User: How can a binder grip a site that combines greasy helix faces, a strand with polar backbone groups, and neighbouring opposite charges? The target is a STAS domain-containing protein from Bacteroidota, and the binder is a nanobody.

Target sequence: MKIKNENILLVPSKIKGEKKINITLRNELTIYSIESVKDKIFDAVKDYEQIIFDIKDVKNMDLSFVQLLYSVKITADTLNKKISFNVNLSDDIKTLFTNSDLSKVLI

Starting nanobody: QVQLQESGGGLVQPGGSLRLSCAASGTGSTILMMGWYRQAPGKERELVASILFGGNTAYAESVEGRFTISRDNVKNTLYLQMNSLKPEDTAMYYCRDIFSDSWGQGTQVTVSS

The two are predicted to dock like this:
């Protein structure tokens, strides 16, 4: 399956001089989509002073993507950037994580 | 805004056990990652254990094998089971929602004979 930019939408603030960007993450948030979005996310962390993630309308999500988001958080904190996450996952996605039992069998 | 309330701290002898709890409330967002931190007098706050949404865990080397982090998604509660406690574990223990940088007010653990 081709990975499209439909998983990420980057909307910089319209206010001149305000270094703020809203990043919407949606649809496929998995190891298969990381390469298509990670450079855009880390470029935004470098270029802006405030980064707001809105994570919604997620159709699939895995542990690898959550680990990416943690790395983004740590990078932003290290660079003294303001970062926040608004995460709204459906009950279907929450049930999928609960049933997948990712916590114990990494070996 | 997530609100975090720790409980379960106290005074315990070396070799003893305690179970810390952290109740999370007031959030409309899914909490992707939670952690327990501790701060001993005169030291910096340090990560003790963390748990991802989906249950994957990580531990500081100094507590691995003795401490177990878990969460109850139904009760929206984070736990830290602390076994084989040592005087070096004496600290204020804090619960954190890592992605929102929300902290509880802490619960004191004192390990002393």
């Amino acid at each position: 399956m081709k990975i499209k930019n439909e998983n990420i939408l980057l909307v910089p603030s319209k206010i001149k001089g305000e270094k703020k960007i809203n990043i919407t993450l949606r649809n496929e948030l998995t190891i298969y989509s990381i390469e298509s979005v990670k450079d855009k996310i880390f470029d935004a962390v470098k270029d802006y002073e405030q980064i707001i993630f809105d994570i919604k309308d997620v159709k699939n999500m895995d542990l690898s993507f959550v680990q990416l988001l943690y790395s983004v958080k740590i990078t932003a904190d290290t660079l003294n950037k303001k970062i926040s996450f608004n995460v709204n996952l459906s009950d279907d996605i929450k049930t999928l994580f609960t049933n997948s039992d990712l916590s114990k069998v990494l070996i | 805004q997530v609100q975090l309330q720790e409980s379960g701290g106290g005074l315990v002898q070396p070799g003893g056990s305690l179970r810390l709890s952290c109740a999370a409330s007031g959030t409309g967002s899914t909490i992707l990652m939670m952690g327990w931190y501790r701060q001993a007098p005169g030291k910096e706050r340090e990560l003790v254990a963390s748990i991802l949404f989906g249950g994957n865990t990580a531990y500081a080397e100094s507590v691995e094998g003795r401490f177990t982090i878990s969460r109850d998604n139904v009760k929206n509660t984070l736990y830290l089971q602390m076994n084989s406690l040592k005087p070096e574990d004496t600290a204020m223990y804090y619960c954190r929602d890592i992605f929102s940088d929300s902290w509880g007010q802490g619960t004191q653990v004192t390990v002393s004979s």

Advisor: It has to cover nonpolar surface without leaving buried polar groups unpaired. Initially, the binder's CDR1 loop meets target Val87 on the strand, CDR2 covers the target patch around Leu63 and Phe97, and CDR3 lies against target Tyr70. Binder Asp101 forms a salt bridge with target Lys73. Numbering is sequential along each chain and follows no antibody scheme. Every structure and effect described here comes from computational prediction, not measurement.

User: Binder Leu52 touches target Leu63, Val66 and Gln67, while binder Phe53 touches target Leu89, Lys94 and Phe97. How do L52T and F53I together change affinity?

Advisor: They are predicted to raise it greatly, and this mutant becomes the running best. Thr52 keeps target Leu63 and Val66, and Ile53 keeps only Phe97. The nanobody shifts, and its Thr30 gains hydrogen bonds to the target backbone at Val87 and Leu89. Smaller CDR2 side chains may let CDR1 settle against the strand, though neither substitution can be credited alone.

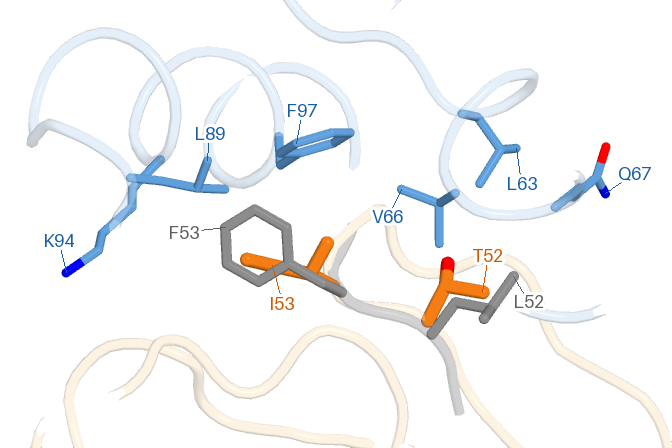
L52T and F53I near target Leu63, Val66 and Phe97, with old side chains gray, new ones orange and target residues blue. Dashes in these pictures mark polar contacts in a single prediction; the text goes by what most predictions agree on, which may be fewer bonds.

User: Binder Leu32, in CDR1, rests against target Val87. Would you expect L32F to loosen the binder's hold?

Advisor: Yes, the predicted hold loosens sharply, so Leu32 stays. The mutant cannot be placed reliably on the target, leaving its contacts unknown. The ring may be too bulky for the space.

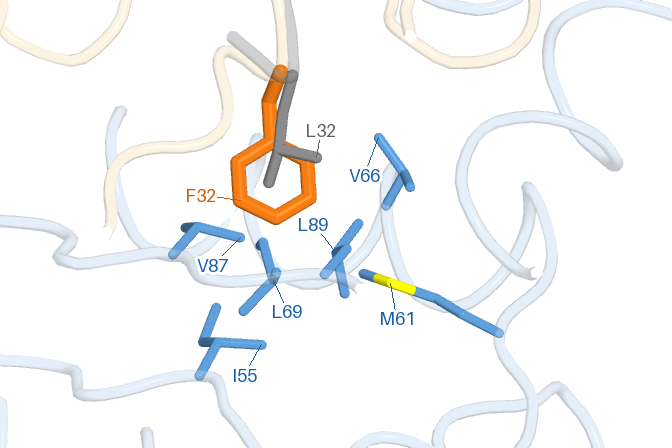
L32F among target Met61, Val66, Leu69 and Val87.

User: L32Y replaces that same leucine beside target Val87, and R96K replaces a CDR3 arginine near the like charge of target Lys73. How does the pair look for binding?

Advisor: Poor: predicted binding deteriorates greatly, and neither is kept. Again no dependable arrangement emerges. Lysine preserves the charge, and phenylalanine already fared badly at 32, so the tyrosine is the likelier culprit, although it is not isolated here.

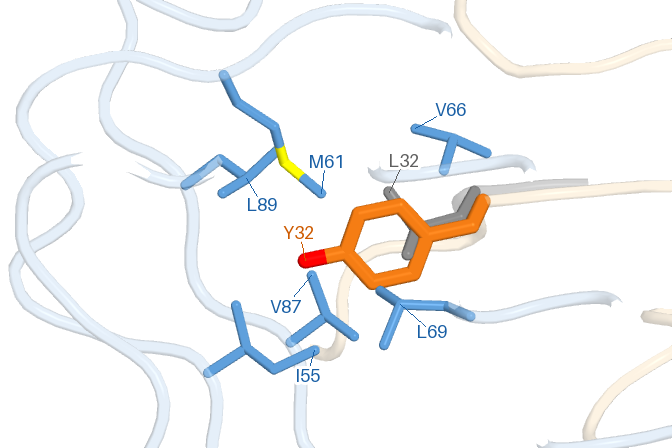
L32Y, overlaid on the earlier design's pose, near target Met61, Leu69 and Val87.

User: Binder Thr30 hydrogen-bonds to the backbone of target Val87 and Leu89, and nestles against both and Lys94. Would the T30S mutant bind less well than the running best?

Advisor: Yes, far less well by prediction, so Thr30 stays. Serine only touches target Val87, without the hydrogen bonds, and the nanobody moves, bringing its Ile98 against target Lys73. Threonine's methyl group probably supplies packing and helps orient the hydroxyl.

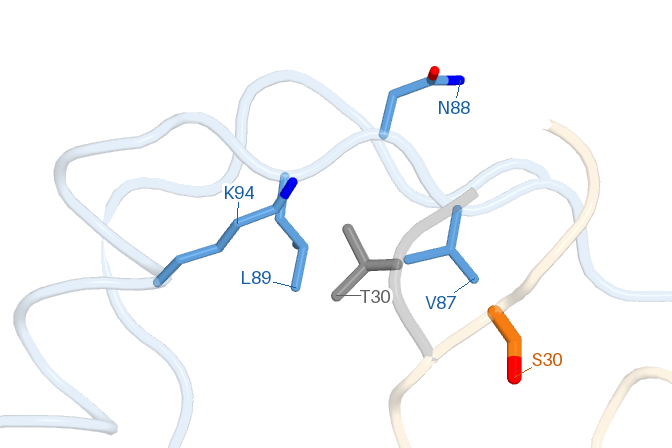
T30S beside target Val87, Leu89 and Lys94.

User: Binder Phe99, in CDR3, contacts target Leu69, Tyr70, Lys73 and Phe85. In deciding what to keep, should we expect F99I to bind worse than the running best?

Advisor: Yes, it is expected to bind much worse and is dropped. Isoleucine reaches only target Tyr70 and Phe85. The binder repositions, and although its Leu32 and Asp101 gain packing, its Thr30 loses a hydrogen bond to target Val87. The broad ring seems to span helix and strand better than isoleucine can.

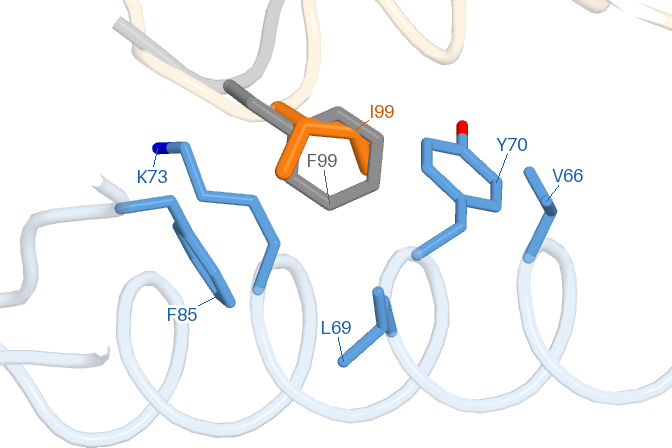
F99I with target Leu69, Tyr70, Lys73 and Phe85.

User: Binder Gly54, in CDR2, only grazes target Phe97. Does G54M strengthen or weaken the complex?

Advisor: It strengthens the modelled complex and joins the running best. Methionine lies against target Met61, Asp62, Leu63, Val66 and Phe97. Its flexible, nonpolar chain probably fills a largely greasy hollow that glycine leaves empty.

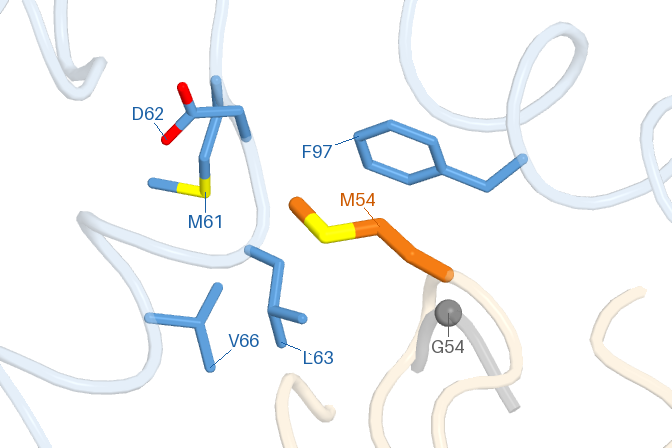
G54M among target Met61, Asp62, Leu63, Val66 and Phe97.

User: Binder Ser29, in CDR1, hydrogen-bonds to the backbone of target Val87. How does S29N change affinity?

Advisor: Predicted affinity is about unchanged, so Ser29 stays. Asparagine merely brushes the target strand from Phe85 to Asn88, and binder Thr52 loses contact with target Val66. The serine's hydrogen bond appears dispensable.

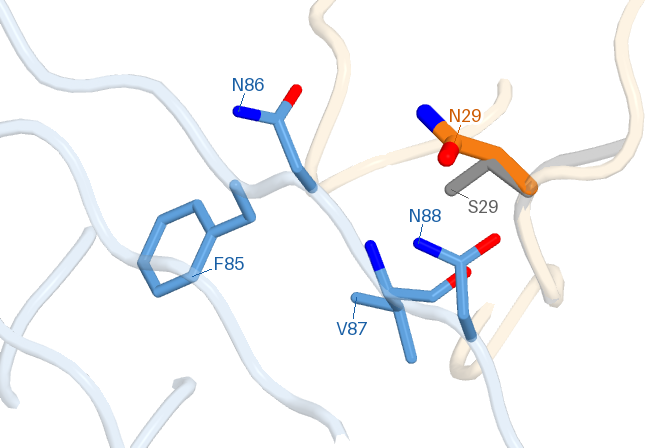
S29N along target Phe85 to Asn88.

User: Binder Asn56, in CDR2, leans on target Leu63, and binder Arg96 sits near target Lys73. Would you expect N56D with R96Y to loosen the hold?

Advisor: Yes, the computed hold is far looser, and both are discarded. Asp56 still touches target Leu63, while Tyr96 finds no consistent partner. Removing a repulsion might seem helpful, but a charge beside leucine may be costly, or the arginine may support the binder's own loop. The two effects cannot be separated.

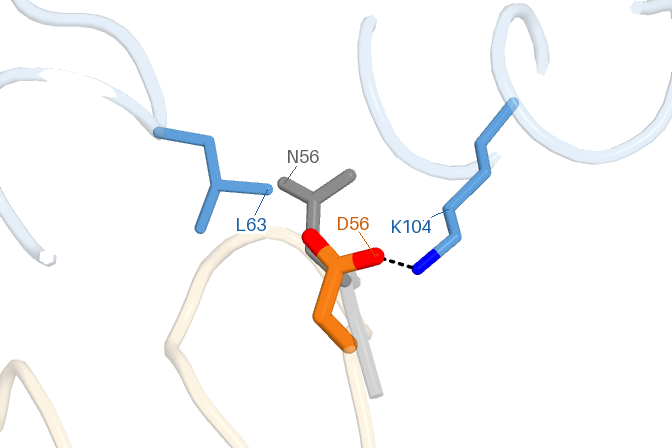
N56D near target Leu63 and Lys104.

User: Binder Ile53 sits against target Phe97. How does I53L look for binding?

Advisor: Poor, with a large predicted decline, so Ile53 remains. Leucine still meets target Phe97, while binder Thr52 loses target Val66. That small change hardly explains the decline; isoleucine's branching near the backbone may help shape the loop.

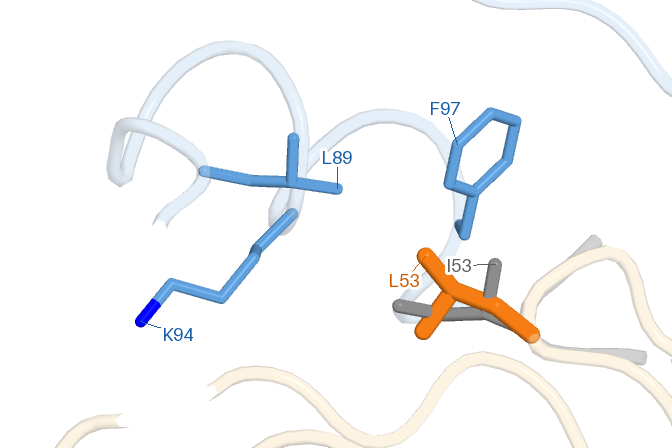
I53L beside target Leu89, Lys94 and Phe97.

User: Returning to binder Leu32 and its contact with target Val87, would the L32E mutant bind less well than the running best?

Advisor: Yes, it is predicted to bind far less well, and leucine is retained. No trustworthy placement emerges. Burying a carboxylate among nonpolar residues is probably costly, so this position seems to dislike charge as well as bulk.

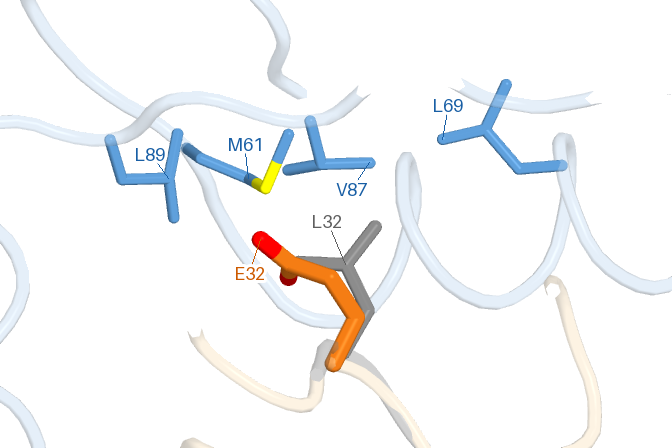
L32E, overlaid on the earlier design's pose, near target Met61, Leu69, Val87 and Leu89.

User: N56A shortens the binder asparagine that touches target Leu63. For choosing what to keep, should this mutant bind worse than the running best?

Advisor: No, it is expected to bind better and becomes the running best. Alanine keeps the contact with target Leu63, and binder Thr52 gains packing there too. A methyl group plausibly suits that leucine better than a polar amide does.

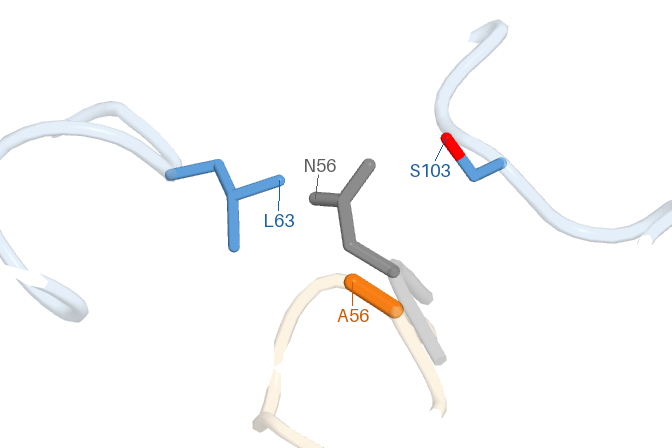
N56A near target Leu63 and Ser103.

User: With Ala56 in place, binder Ser29 still bonds to the backbone of target Val87. Does S29N now strengthen or weaken the complex?

Advisor: It does neither appreciably in the prediction, so serine stays. Asparagine trades the hydrogen bond for packing against target Asn86, apparently an even exchange.

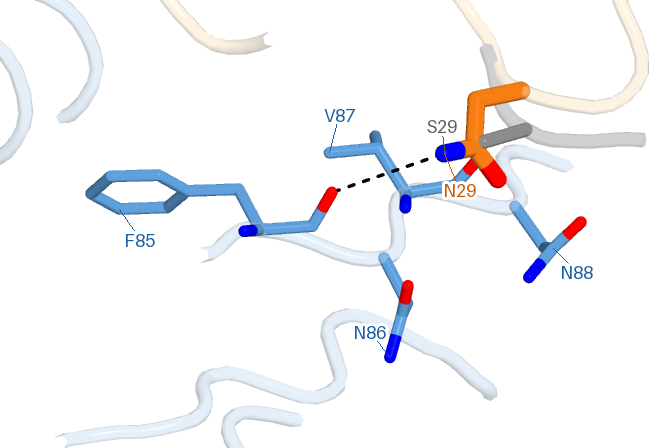
S29N beside target Asn86 and Val87.

User: Binder Met54 now touches target Met61, Asp62, Leu63, Val66, Phe97 and Leu102. How does the reversion M54G change affinity?

Advisor: It lowers predicted affinity, so methionine stays. Glycine just skims target Phe97, and a new contact between binder Leu32 and target Met61 does not compensate. This supports the idea that filling the hollow matters.

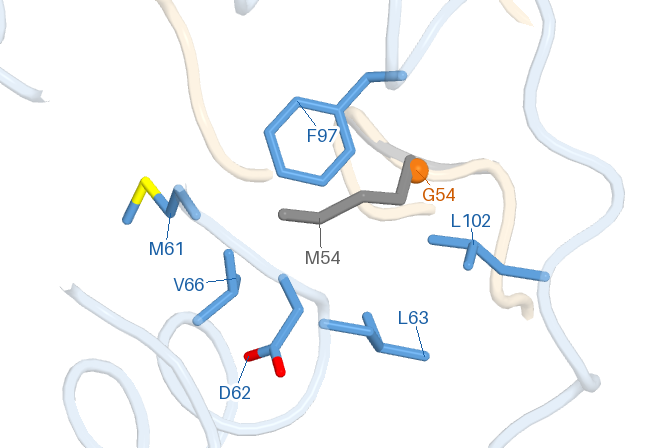
M54G among target Met61, Leu63, Phe97 and Leu102.

User: Binder Ser29 bonds to target Val87, while binder Ala58, in CDR2, has no lasting target contact. Would you expect S29N with A58N to loosen the hold?

Advisor: No, the modelled hold is about the same, and neither is adopted. Asn29 touches target Asn86 and this time keeps the bond to the Val87 backbone. Asn58 also lacks a steady partner, which may explain why it is tolerated.

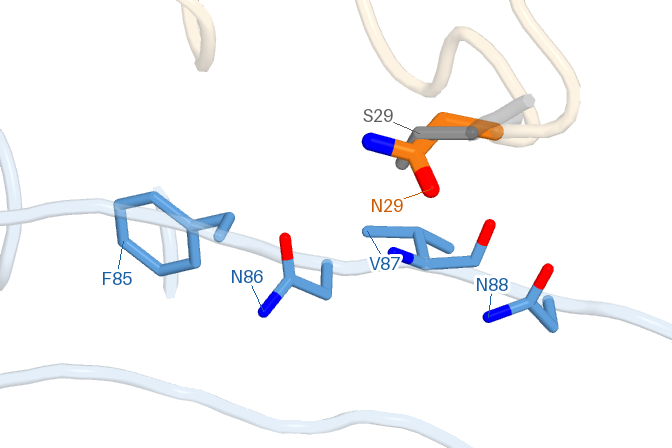
S29N with target Phe85, Asn86, Val87 and Asn88.

User: Binder Met54 lies between target Met61, Leu63, Phe97 and Leu102, among others. How does M54Y look for binding?

Advisor: Poor: computed binding deteriorates, and Met54 is kept. Tyrosine hydrogen-bonds to the backbone of target Met61 and Asp62 and retains much of the packing, though not against Met61 or Leu102. Binder Ser29 also loses its bond to target Val87. A rigid ring probably follows the hollow less closely, despite its new hydrogen bonds.

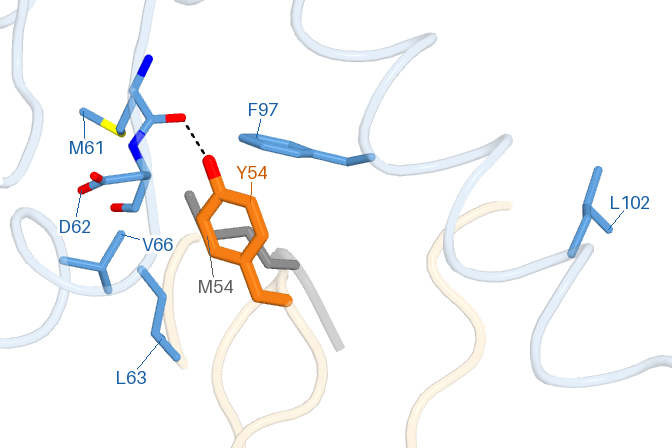
M54Y among target Met61, Asp62, Phe97 and Leu102.

User: Binder Thr30 still bonds to target Val87 and Leu89 and touches Lys94. In this background, would the T30S mutant bind less well than the running best?

Advisor: Yes, predicted binding is again far weaker, so threonine remains. Serine keeps only its packing with target Val87, and binder Ser29 loses its hydrogen bond too, although binder Ile31 now meets target Lys94. The improved CDR2 apparently cannot make up for the missing methyl.

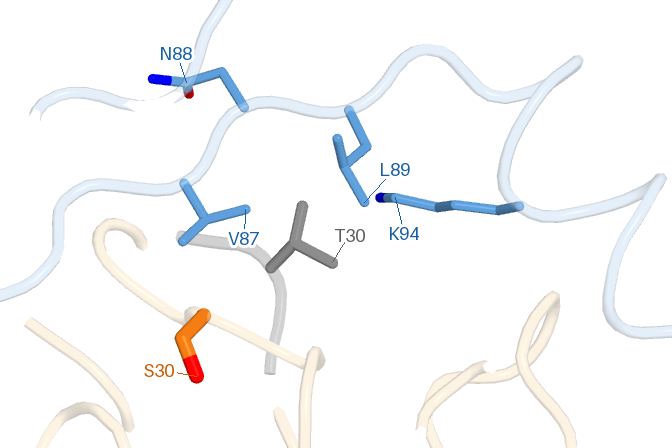
T30S near target Val87, Asn88, Leu89 and Lys94.

User: S29L puts a nonpolar side chain where binder Ser29 bonds to target Val87. As a candidate to keep, should it bind worse than the running best?

Advisor: Yes, it is expected to bind worse and is set aside. Leucine makes only glancing contact with target Asn86, Val87 and Asn88. Asparagine can lose the same hydrogen bond harmlessly, so the likelier problem is a greasy group at a polar edge.

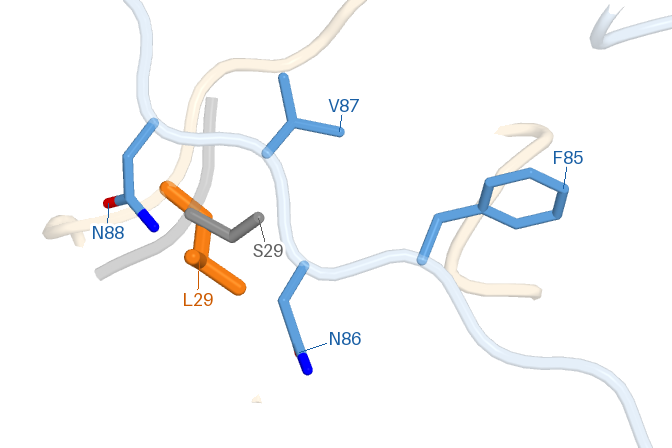
S29L along target Phe85 to Asn88.

User: Which design is best overall?

Advisor: The one carrying L52T, F53I, G54M and N56A. It is predicted to bind far better than the start, with a confidently modelled interface.

Its sequence: QVQLQESGGGLVQPGGSLRLSCAASGTGSTILMMGWYRQAPGKERELVASITIMGATAYAESVEGRFTISRDNVKNTLYLQMNSLKPEDTAMYYCRDIFSDSWGQGTQVTVSS

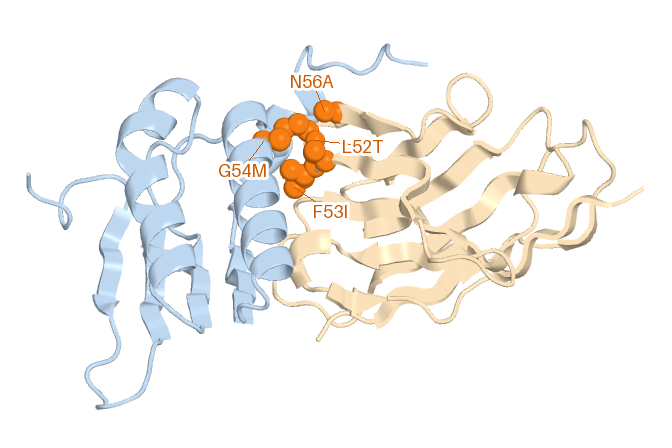
The whole final complex, with the target pale blue, the binder pale orange and side chains that differ from the start as orange spheres.

User: What does this target want from a binder?

Advisor: The predictions favor closely fitted nonpolar packing, anchored by hydrogen bonds to the target's backbone. In CDR1, that means Thr30, with both methyl and hydroxyl, against target Val87 and Leu89. Binder position 32 favors leucine, while 29 accepts polar serine or asparagine.

In CDR2, they favor Thr52 paired with Ile53, flexible Met54 reaching between target Met61 and Phe97, and small Ala56 against target Leu63. In CDR3, aromatic Phe99 spans target Leu69, Tyr70 and Phe85. Binder Met33 and Ile98 also touch target Tyr70, and binder Asp101 pairs with target Lys73, though no substitution tests those contacts.

The predictions disfavor rings or negative charge at binder position 32, leucine at 29, glycine or tyrosine at 54, and N56D combined with R96Y. They also warn against assuming that similar side chains are interchangeable: T30S, I53L and F99I each preserve the general chemistry, yet each carries a large predicted loss.